User: The target is a DUF3958 family protein from Enterococcus.

Target sequence: MSNENKTINQWDELSLEERKIENAMDEATEMKRKIARIEDEYEELFAHTTHLAERLDKFSKNESDRYLFEDIQWQIRQKQKDVFHYLEDEKDTLQKELKELEDRDNEIFYEKKKMLVEEEYDGN

Starting binder: EEEEEEEEEEEEEEEEDSDEAVELAKEAKSLFKRAQKIFKLLFDTGSSPVDDEAFKDLMKILKALMKLAKKAAKQ

The two are predicted to dock like this:
């Protein structure tokens, strides 16, 4: 295998990978925006749900219902913790993915730059 | 004979205006609809199976709140 043929194939492979990386980074960035929007919506939902549960508790003076209100308020808090833990894990996963993509993109940039310098000195 | 389930979202109209219990029931219904919107956003993100279980549990909580609000509205 000649060095020229190997270099051409390597350039094409890096260019294809570079395009896949760019697409993956765009997708991860869009997902990050969706998660932020979802997080805002959940924050408002849980705030309103907590407030509603408190108002119903105060409105109902039936002592036999008190346990039900305490139980549902506790459940609201637990599900809030579960949801935000899940969202934080998703954000952490996306951030790790973006970092890996950026690192690989930088590697491709330098590899292609090195190939251009080698071509300039060696010629065909 | 082909009955369409149209507009059965219409809850029975209650008489008591300025009734705080009726307002609480309307708020519970609004929160339920908002939760459905959030879950639609989750499906767009391709959420995991754990997210499906959290969805089911949150829906149970909201249904319980709606039931309590309707109970208070009838008192």
């Amino acid at each position: 295998m000649s060095n020229e043929n190997k270099t051409i194939n390597q350039w094409d492979e890096l260019s294809l990978e570079e395009r896949k990386i760019e697409n993956a980074m765009d997708e991860a960035t869009e997902m990050k925006r969706k998660i932020a929007r979802i997080e805002d919506e959940y924050e408002e939902l849980f705030a309103h749900t907590t407030h509603l549960a408190e108002r119903l508790d105060k409105f109902s003076k039936n002592e036999s219902d008190r346990y039900l209100f305490e139980d549902i308020q506790w459940q609201i808090r637990q599900k809030q913790k579960d949801v935000f833990h899940y969202l934080e894990d998703e954000k952490d996963t996306l951030q790790k993915e973006l970092k890996e993509l950026e690192d690989r993109d930088n590697e491709i940039f330098y590899e292609k730059k090195k190939m251009l310098v080698e071509e300039e000195y060696d010629g065909n | 004979e082909e009955e369409e389930e149209e507009e059965e979202e219409e809850e029975e109209e209650e008489e008591e205006d300025s009734d705080e219990a009726v307002e609480l029931a309307k708020e519970a219904k609004s929160l339920f609809k908002r939760a459905q919107k959030i879950f639609k956003l989750l499906f767009d993100t391709g959420s995991s199976p754990v997210d499906d279980e959290a969805f089911k549990d949150l829906m149970k909580i909201l249904k319980a709140l709606m039931k309590l609000a309707k109970k208070a509205a009838k008192q």

Advisor: All structures and outcomes here come from computed predictions, not measurements.

User: The first candidate is L41->V + I61->L. Binder L41 touches target I38, and binder I61 lies against target I72, Q75, I76 and K79. What happens?

Advisor: It ranks lower than the start, which remains the working design. No reliable pose emerges. Both mutations keep hydrophobic character, so size or branching may matter.

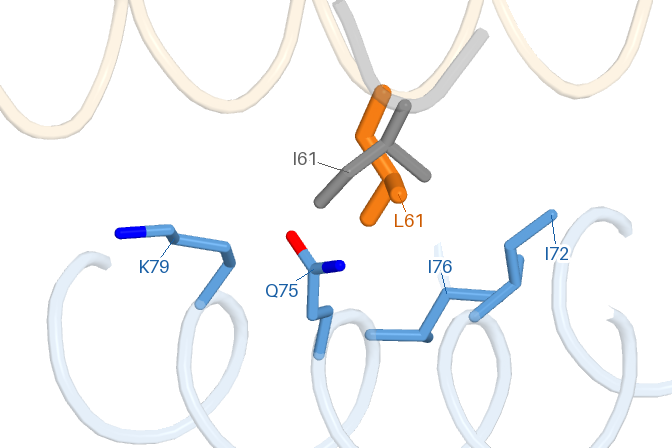
I61->L beside target I72, Q75, I76 and K79, with the old side chain gray, the new one orange and target residues blue. Throughout, dashed lines are the polar contacts of just the one model drawn; some don't hold up in repeat predictions, and the text doesn't count them.

User: What about L31->M + L58->Y + L65->A? On the target, the first leucine meets L45, H48, T49 and L52, the second L45 and F46, and the third A53 and I72.

Advisor: Weaker binding is predicted, with the binder's placement uncertain. Reshaping these leucines together probably disturbs the hydrophobic face.

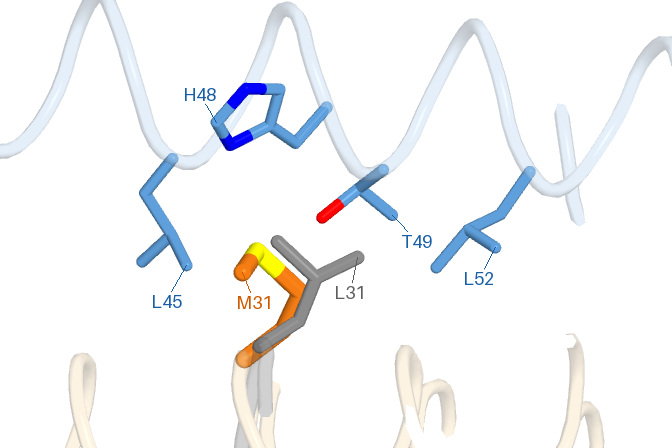
L31->M with target L45, H48, T49 and L52.

User: And K71->Y + A72->P, where K71 forms a salt bridge with target D65 and A72 touches target F59?

Advisor: This is a poorer predicted binder, without a dependable pose. Tyrosine cannot form the salt bridge, and proline may distort the binder's second helix.

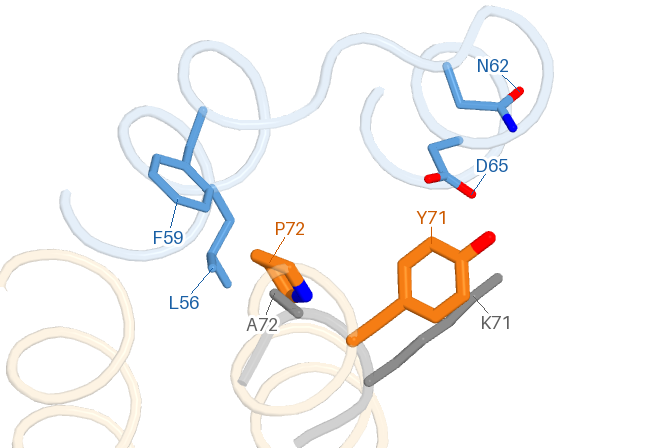
K71->Y + A72->P near target F59 and D65.

User: E27 pairs with target R55, and L62 touches target T49. How does E27->Q + L62->S fare?

Advisor: It ranks lower, and its contacts cannot be trusted. Either the lost charge or the lost hydrophobic bulk could be responsible.

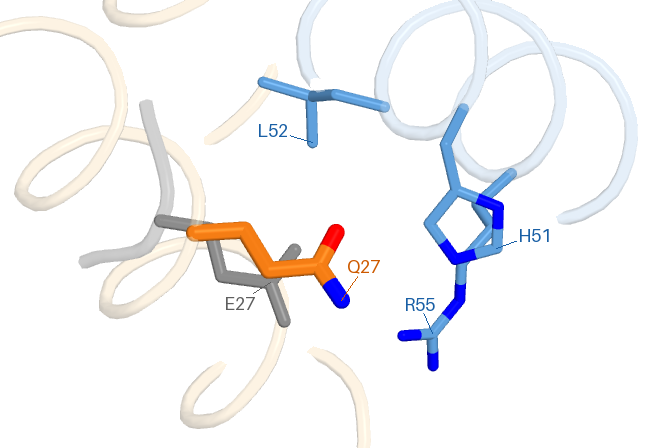
E27->Q near target H51, L52 and R55.

User: Consider L24->K + L62->M + L65->I. L24 sits among target L52, R55, L56 and F59, while L62 meets target T49 and L65 target A53 and I72.

Advisor: It is expected to be a much weaker binder, with no settled pose. Lysine in a largely nonpolar patch beside an arginine is a plausible cause, though untested alone.

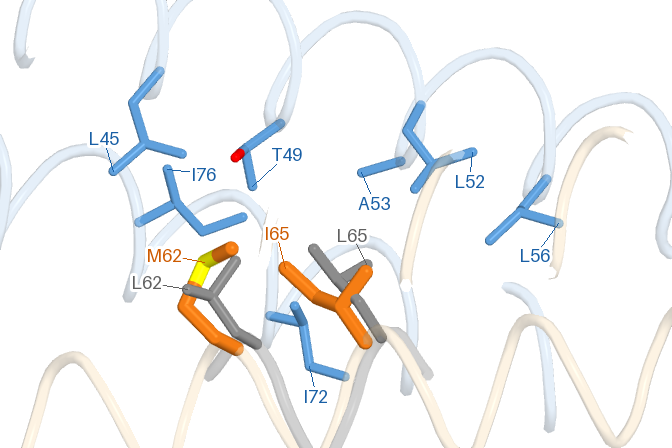
L62->M + L65->I among target T49, A53 and I72.

User: What does L41->A do alone, at the contact with target I38?

Advisor: It is predicted to destabilize the complex, and the pose is doubtful. Like the earlier valine, alanine may be too short to reach the target.

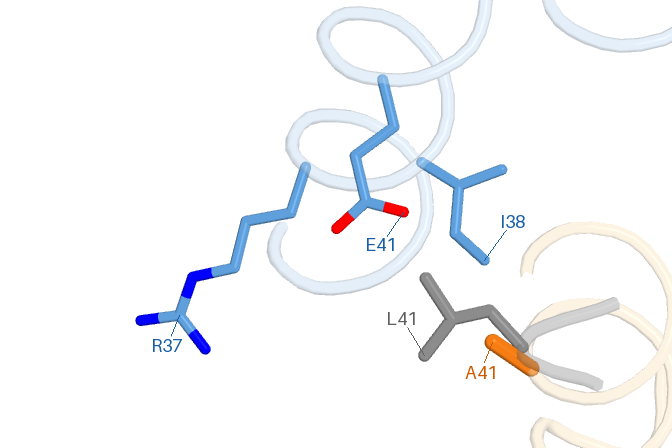
L41->A facing target R37, I38 and E41.

User: Next is L24->V + L31->Y + L65->R. These leucines cover the target around F59, H48 and I72, respectively.

Advisor: The candidate ranks far lower and yields no credible arrangement. A bulky ring and a buried charge could both be costly.

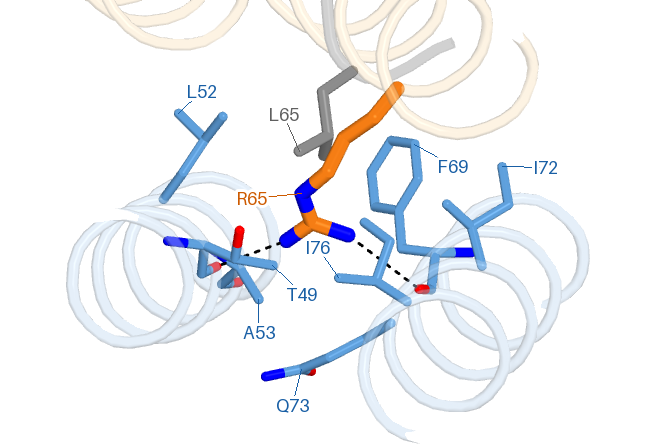
L65->R near target L52, A53, F69 and I72.

User: And L24->V by itself, against target L52, R55, L56 and F59?

Advisor: The prediction is weaker binding, again with an unresolved pose. Valine is shorter and less suited to helices, so hydrophobicity alone seems insufficient. The start is still the working design.

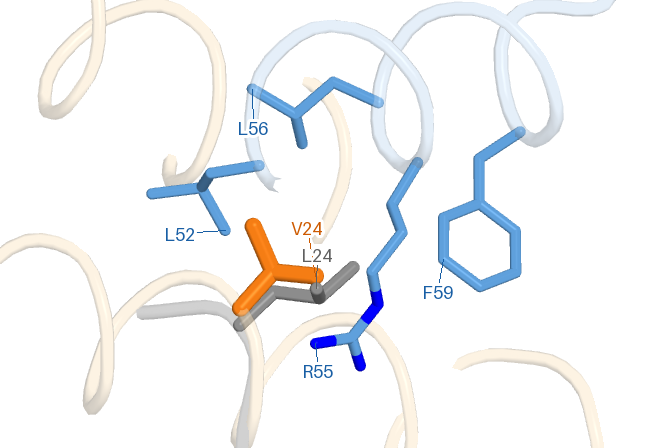
L24->V with target L52, R55, L56 and F59.

User: R34 forms salt bridges with target E41 and E44. What follows from R34->D?

Advisor: The ranking is essentially unchanged, and the mutation is not kept. D34 only grazes target L45 and H48, while binder V50 gains target Y86. Those salt bridges appear dispensable, perhaps because water competes for exposed charges.

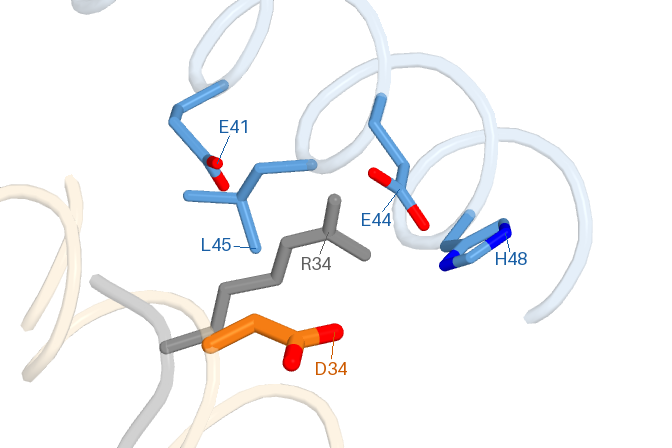
R34->D near target E41, E44, L45 and H48.

User: How about L41->M + L42->A? Both leucines touch target I38, and L42 also meets target Y42.

Advisor: This is a better predicted binder and becomes the working design. M41 lies along target R37 and E41, and A42 retains target I38. Binder A35 and S47 pick up target L45 and M31, respectively, while binder D51 leaves target Y86. Methionine's flexible reach and the room freed by alanine may let the helix settle, but their effects cannot be separated.

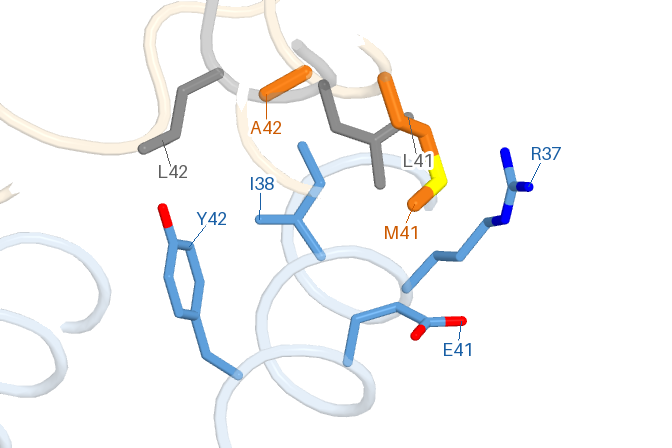
L41->M + L42->A with target R37, I38, E41 and Y42.

User: A54 has no consistent contact with the target. What does A54->T do?

Advisor: It is predicted to bind much more tightly and is carried forward. T54 reaches target K79 and Y86. In the binder's loop, P49 gains target L87 and E90 and D51 regains target Y86, although S48 loses its backbone hydrogen bond to that tyrosine. The slightly larger side chain probably fills a gap and helps seat the loop.

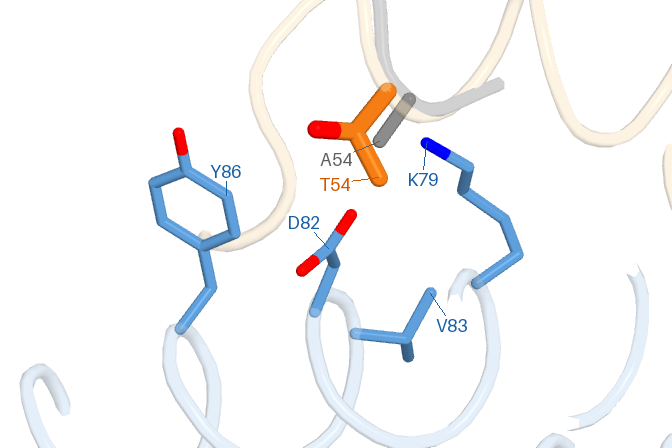
A54->T among target K79, D82, V83 and Y86.

User: Now take L31->G + M41->F + L65->A. On the target, L31 spans L45 to L52, M41 touches I38 and E41, and L65 meets A53 and I72.

Advisor: A large destabilization is predicted. G31 scarcely reaches target L52, A65 only brushes target I72, and F41 finds no lasting partner. Binder R34 also loses its salt bridges. New contacts, such as binder F32 with target T49, apparently cannot replace the lost packing, and glycine may loosen the helix.

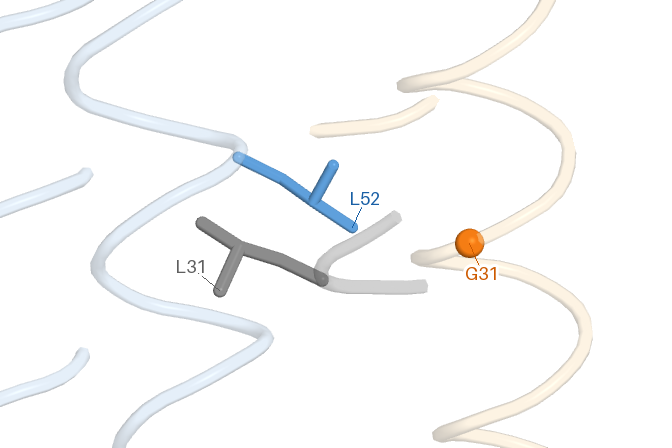
L31->G near target L52, with the old binder overlaid on the new pose.

User: What about E20->D, where the glutamate rests against target F59?

Advisor: It ranks lower. D20 still touches target F59, but binder T54 loses target K79. The local contacts don't explain the drop, though aspartate is generally less favorable in helices.

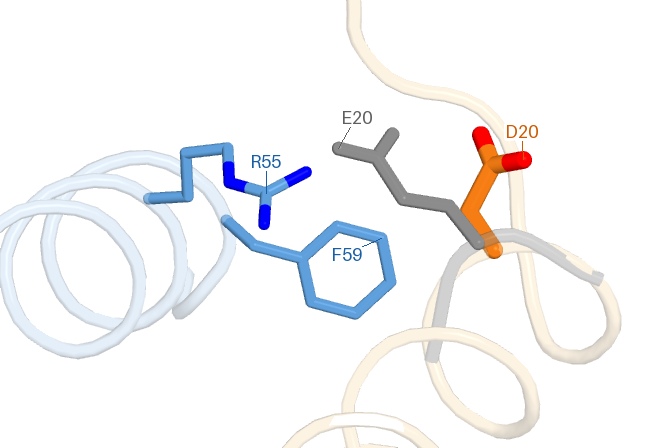
E20->D beside target R55 and F59.

User: Next comes S30->A + R34->E + D51->L. S30 has no regular partner. R34 bridges to target E41 and E44, touches target L45 and hydrogen bonds to target H48. D51 hydrogen bonds to target Y86.

Advisor: Predicted binding is about level, so the working design stands. A30 stays free, and E34 keeps target L45 but approaches the like charge of target E41. L51 meets target Y42, V83 and Y86, while binder P49 loses target L87 and E90. Gains and losses may cancel.

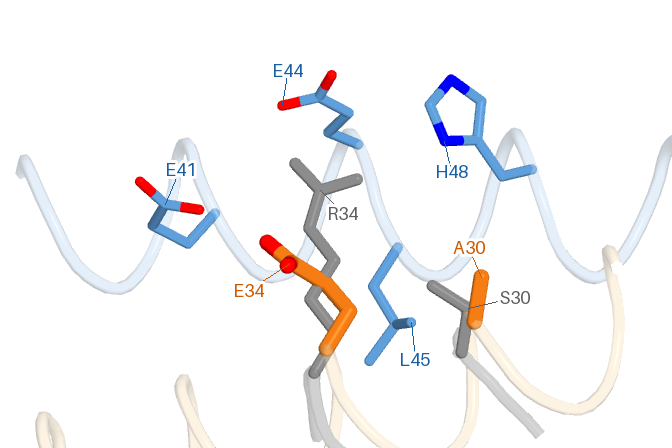
S30->A + R34->E near target E41, E44, L45 and H48.

User: And A21->S + D51->F, whose original residues contact target F59 and Y86, respectively?

Advisor: It ranks about the same and is set aside. S21 keeps target F59, and F51 lies against target Y42, Y86 and L87. Binder P49 again loses its partners, suggesting that a hydrophobe at 51 trades one loop contact for another.

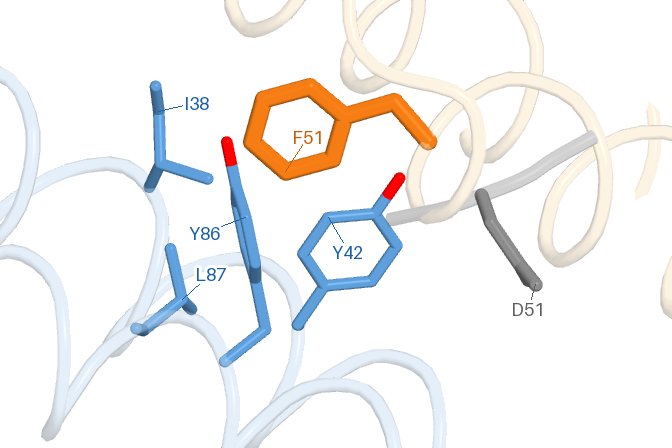
D51->F among target Y42, Y86 and L87, with the old binder overlaid on the new pose.

User: A35 sits against target L45. How does A35->I fare?

Advisor: It is expected to be a weaker binder. I35 only skims target Y42 and L45. Binder K37 gains a salt bridge to target E41, but binder R34 loses target E44 and binder T54 loses target K79. The branched side chain may hold the helices apart.

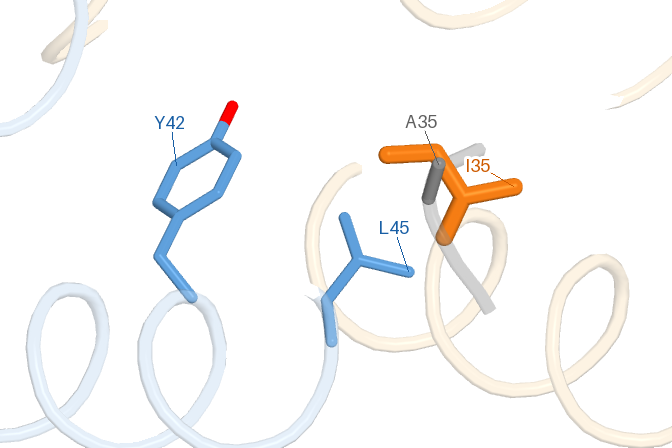
A35->I facing target Y42 and L45.

User: What of L31->V + R34->E + L62->I? On the target, L31 meets L45, H48, T49 and L52, R34 engages E41, E44, L45 and H48, and L62 touches T49.

Advisor: The combination is predicted to stabilize the complex and becomes the working design. V31 retains target H48 and T49, E34 hydrogen bonds to target H48, and I62 shifts to target L45. Binder K37 pairs with target E41, and binder P49 and V50 gain target I38 and Y86, respectively. Binder T54 loses target K79 and Y86, and binder I61 loses target I72. Compact branched residues may fit better here, but no mutation can be credited alone.

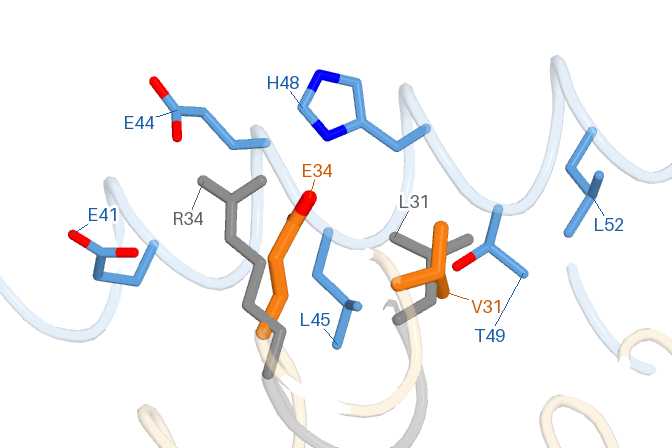
L31->V + R34->E with target E41, L45, H48 and T49.

User: Then T45->A + D51->L? T45 touches target M31 and K34, and D51 target Y86.

Advisor: It is a poorer predicted binder. A45 has only faint contact with target M31 and I38, while L51 meets target Y42, V83 and Y86. Binder P49 loses target I38 and L87, and binder E34 moves close to acidic target E41 and E44. Since leucine at 51 appeared in a neutral candidate, suspicion falls on the lost threonine, though the backgrounds differ.

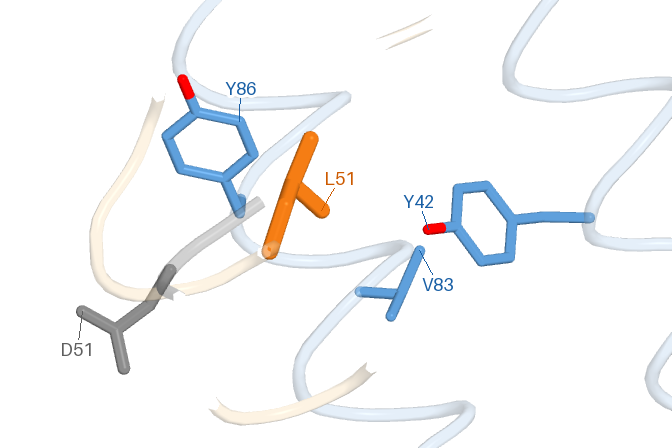
D51->L with target Y42, V83 and Y86.

User: How does E20->K + L68->F + A69->V do? E20 now pairs with target R55 and touches target F59. Binder L68 meets the target's own L68 and F69, and A69 meets target L56.

Advisor: It is predicted to bind more weakly and is dropped. K20 keeps target F59 but loses the salt bridge, F68 adds target L56 and I72, and V69 keeps target L56. Charge repulsion or crowding may outweigh the added contact.

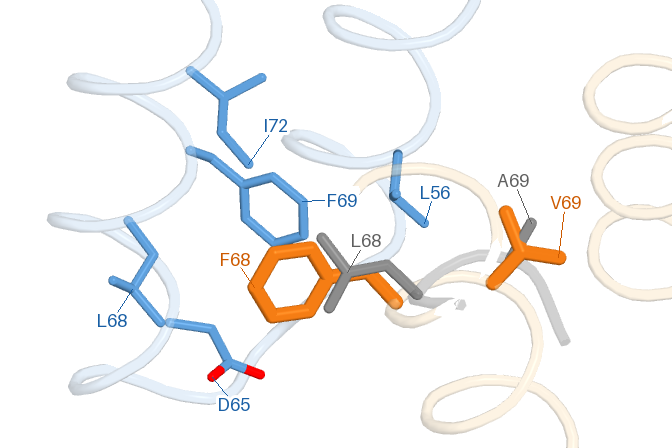
L68->F + A69->V among target L56, L68, F69 and I72.

User: Which design is best overall, and what does this target want?

Advisor: The best carries L31->V + R34->E + L41->M + L42->A + A54->T + L62->I. It ranks far higher than the start, with a confidently modelled interface.

Final sequence: EEEEEEEEEEEEEEEEDSDEAVELAKEAKSVFKEAQKIFKMAFDTGSSPVDDETFKDLMKIIKALMKLAKKAAKQ

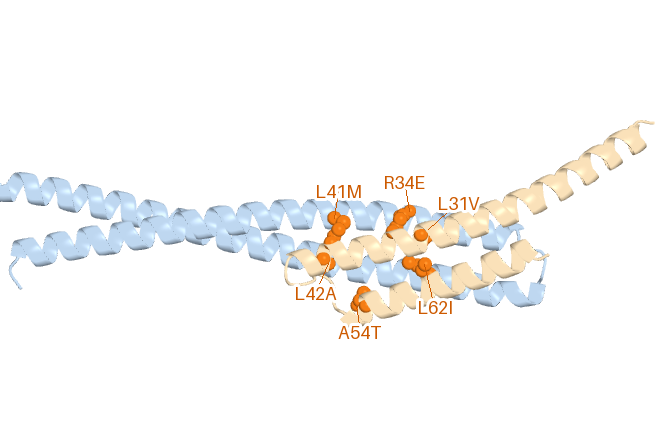
The whole final complex, with the target pale blue, the binder pale orange and side chains changed from the start as orange spheres.

The predictions favor a close-fitting hydrophobic face on the binder: L24 against target L56 and F59, L65 against target L52, A53, L56 and I72, and V31, I38, L58, I61, I62 and L68 along the rest. They favor a small residue at binder 35 and a long, flexible one at 41, with methionine there accompanied by A42. Threonine at binder 54 gives the clearest single gain, although its direct contacts do not persist, and the binder's loop residues P49 and V50 cover the area around target Y86 and L87.

At the edges, the favored design pairs binder E20 and E27 with target R55, binder K37 with target E41, and binder D57 with target K79, while binder 34 tolerates either charge. The predictions argue against shortening binder 20, 24 or 41 and against extra bulk at 35, and show no benefit from hydrophobes at 51. Charges in the hydrophobic face and glycine or proline within the helices also look best avoided, though that evidence comes only from combined mutations.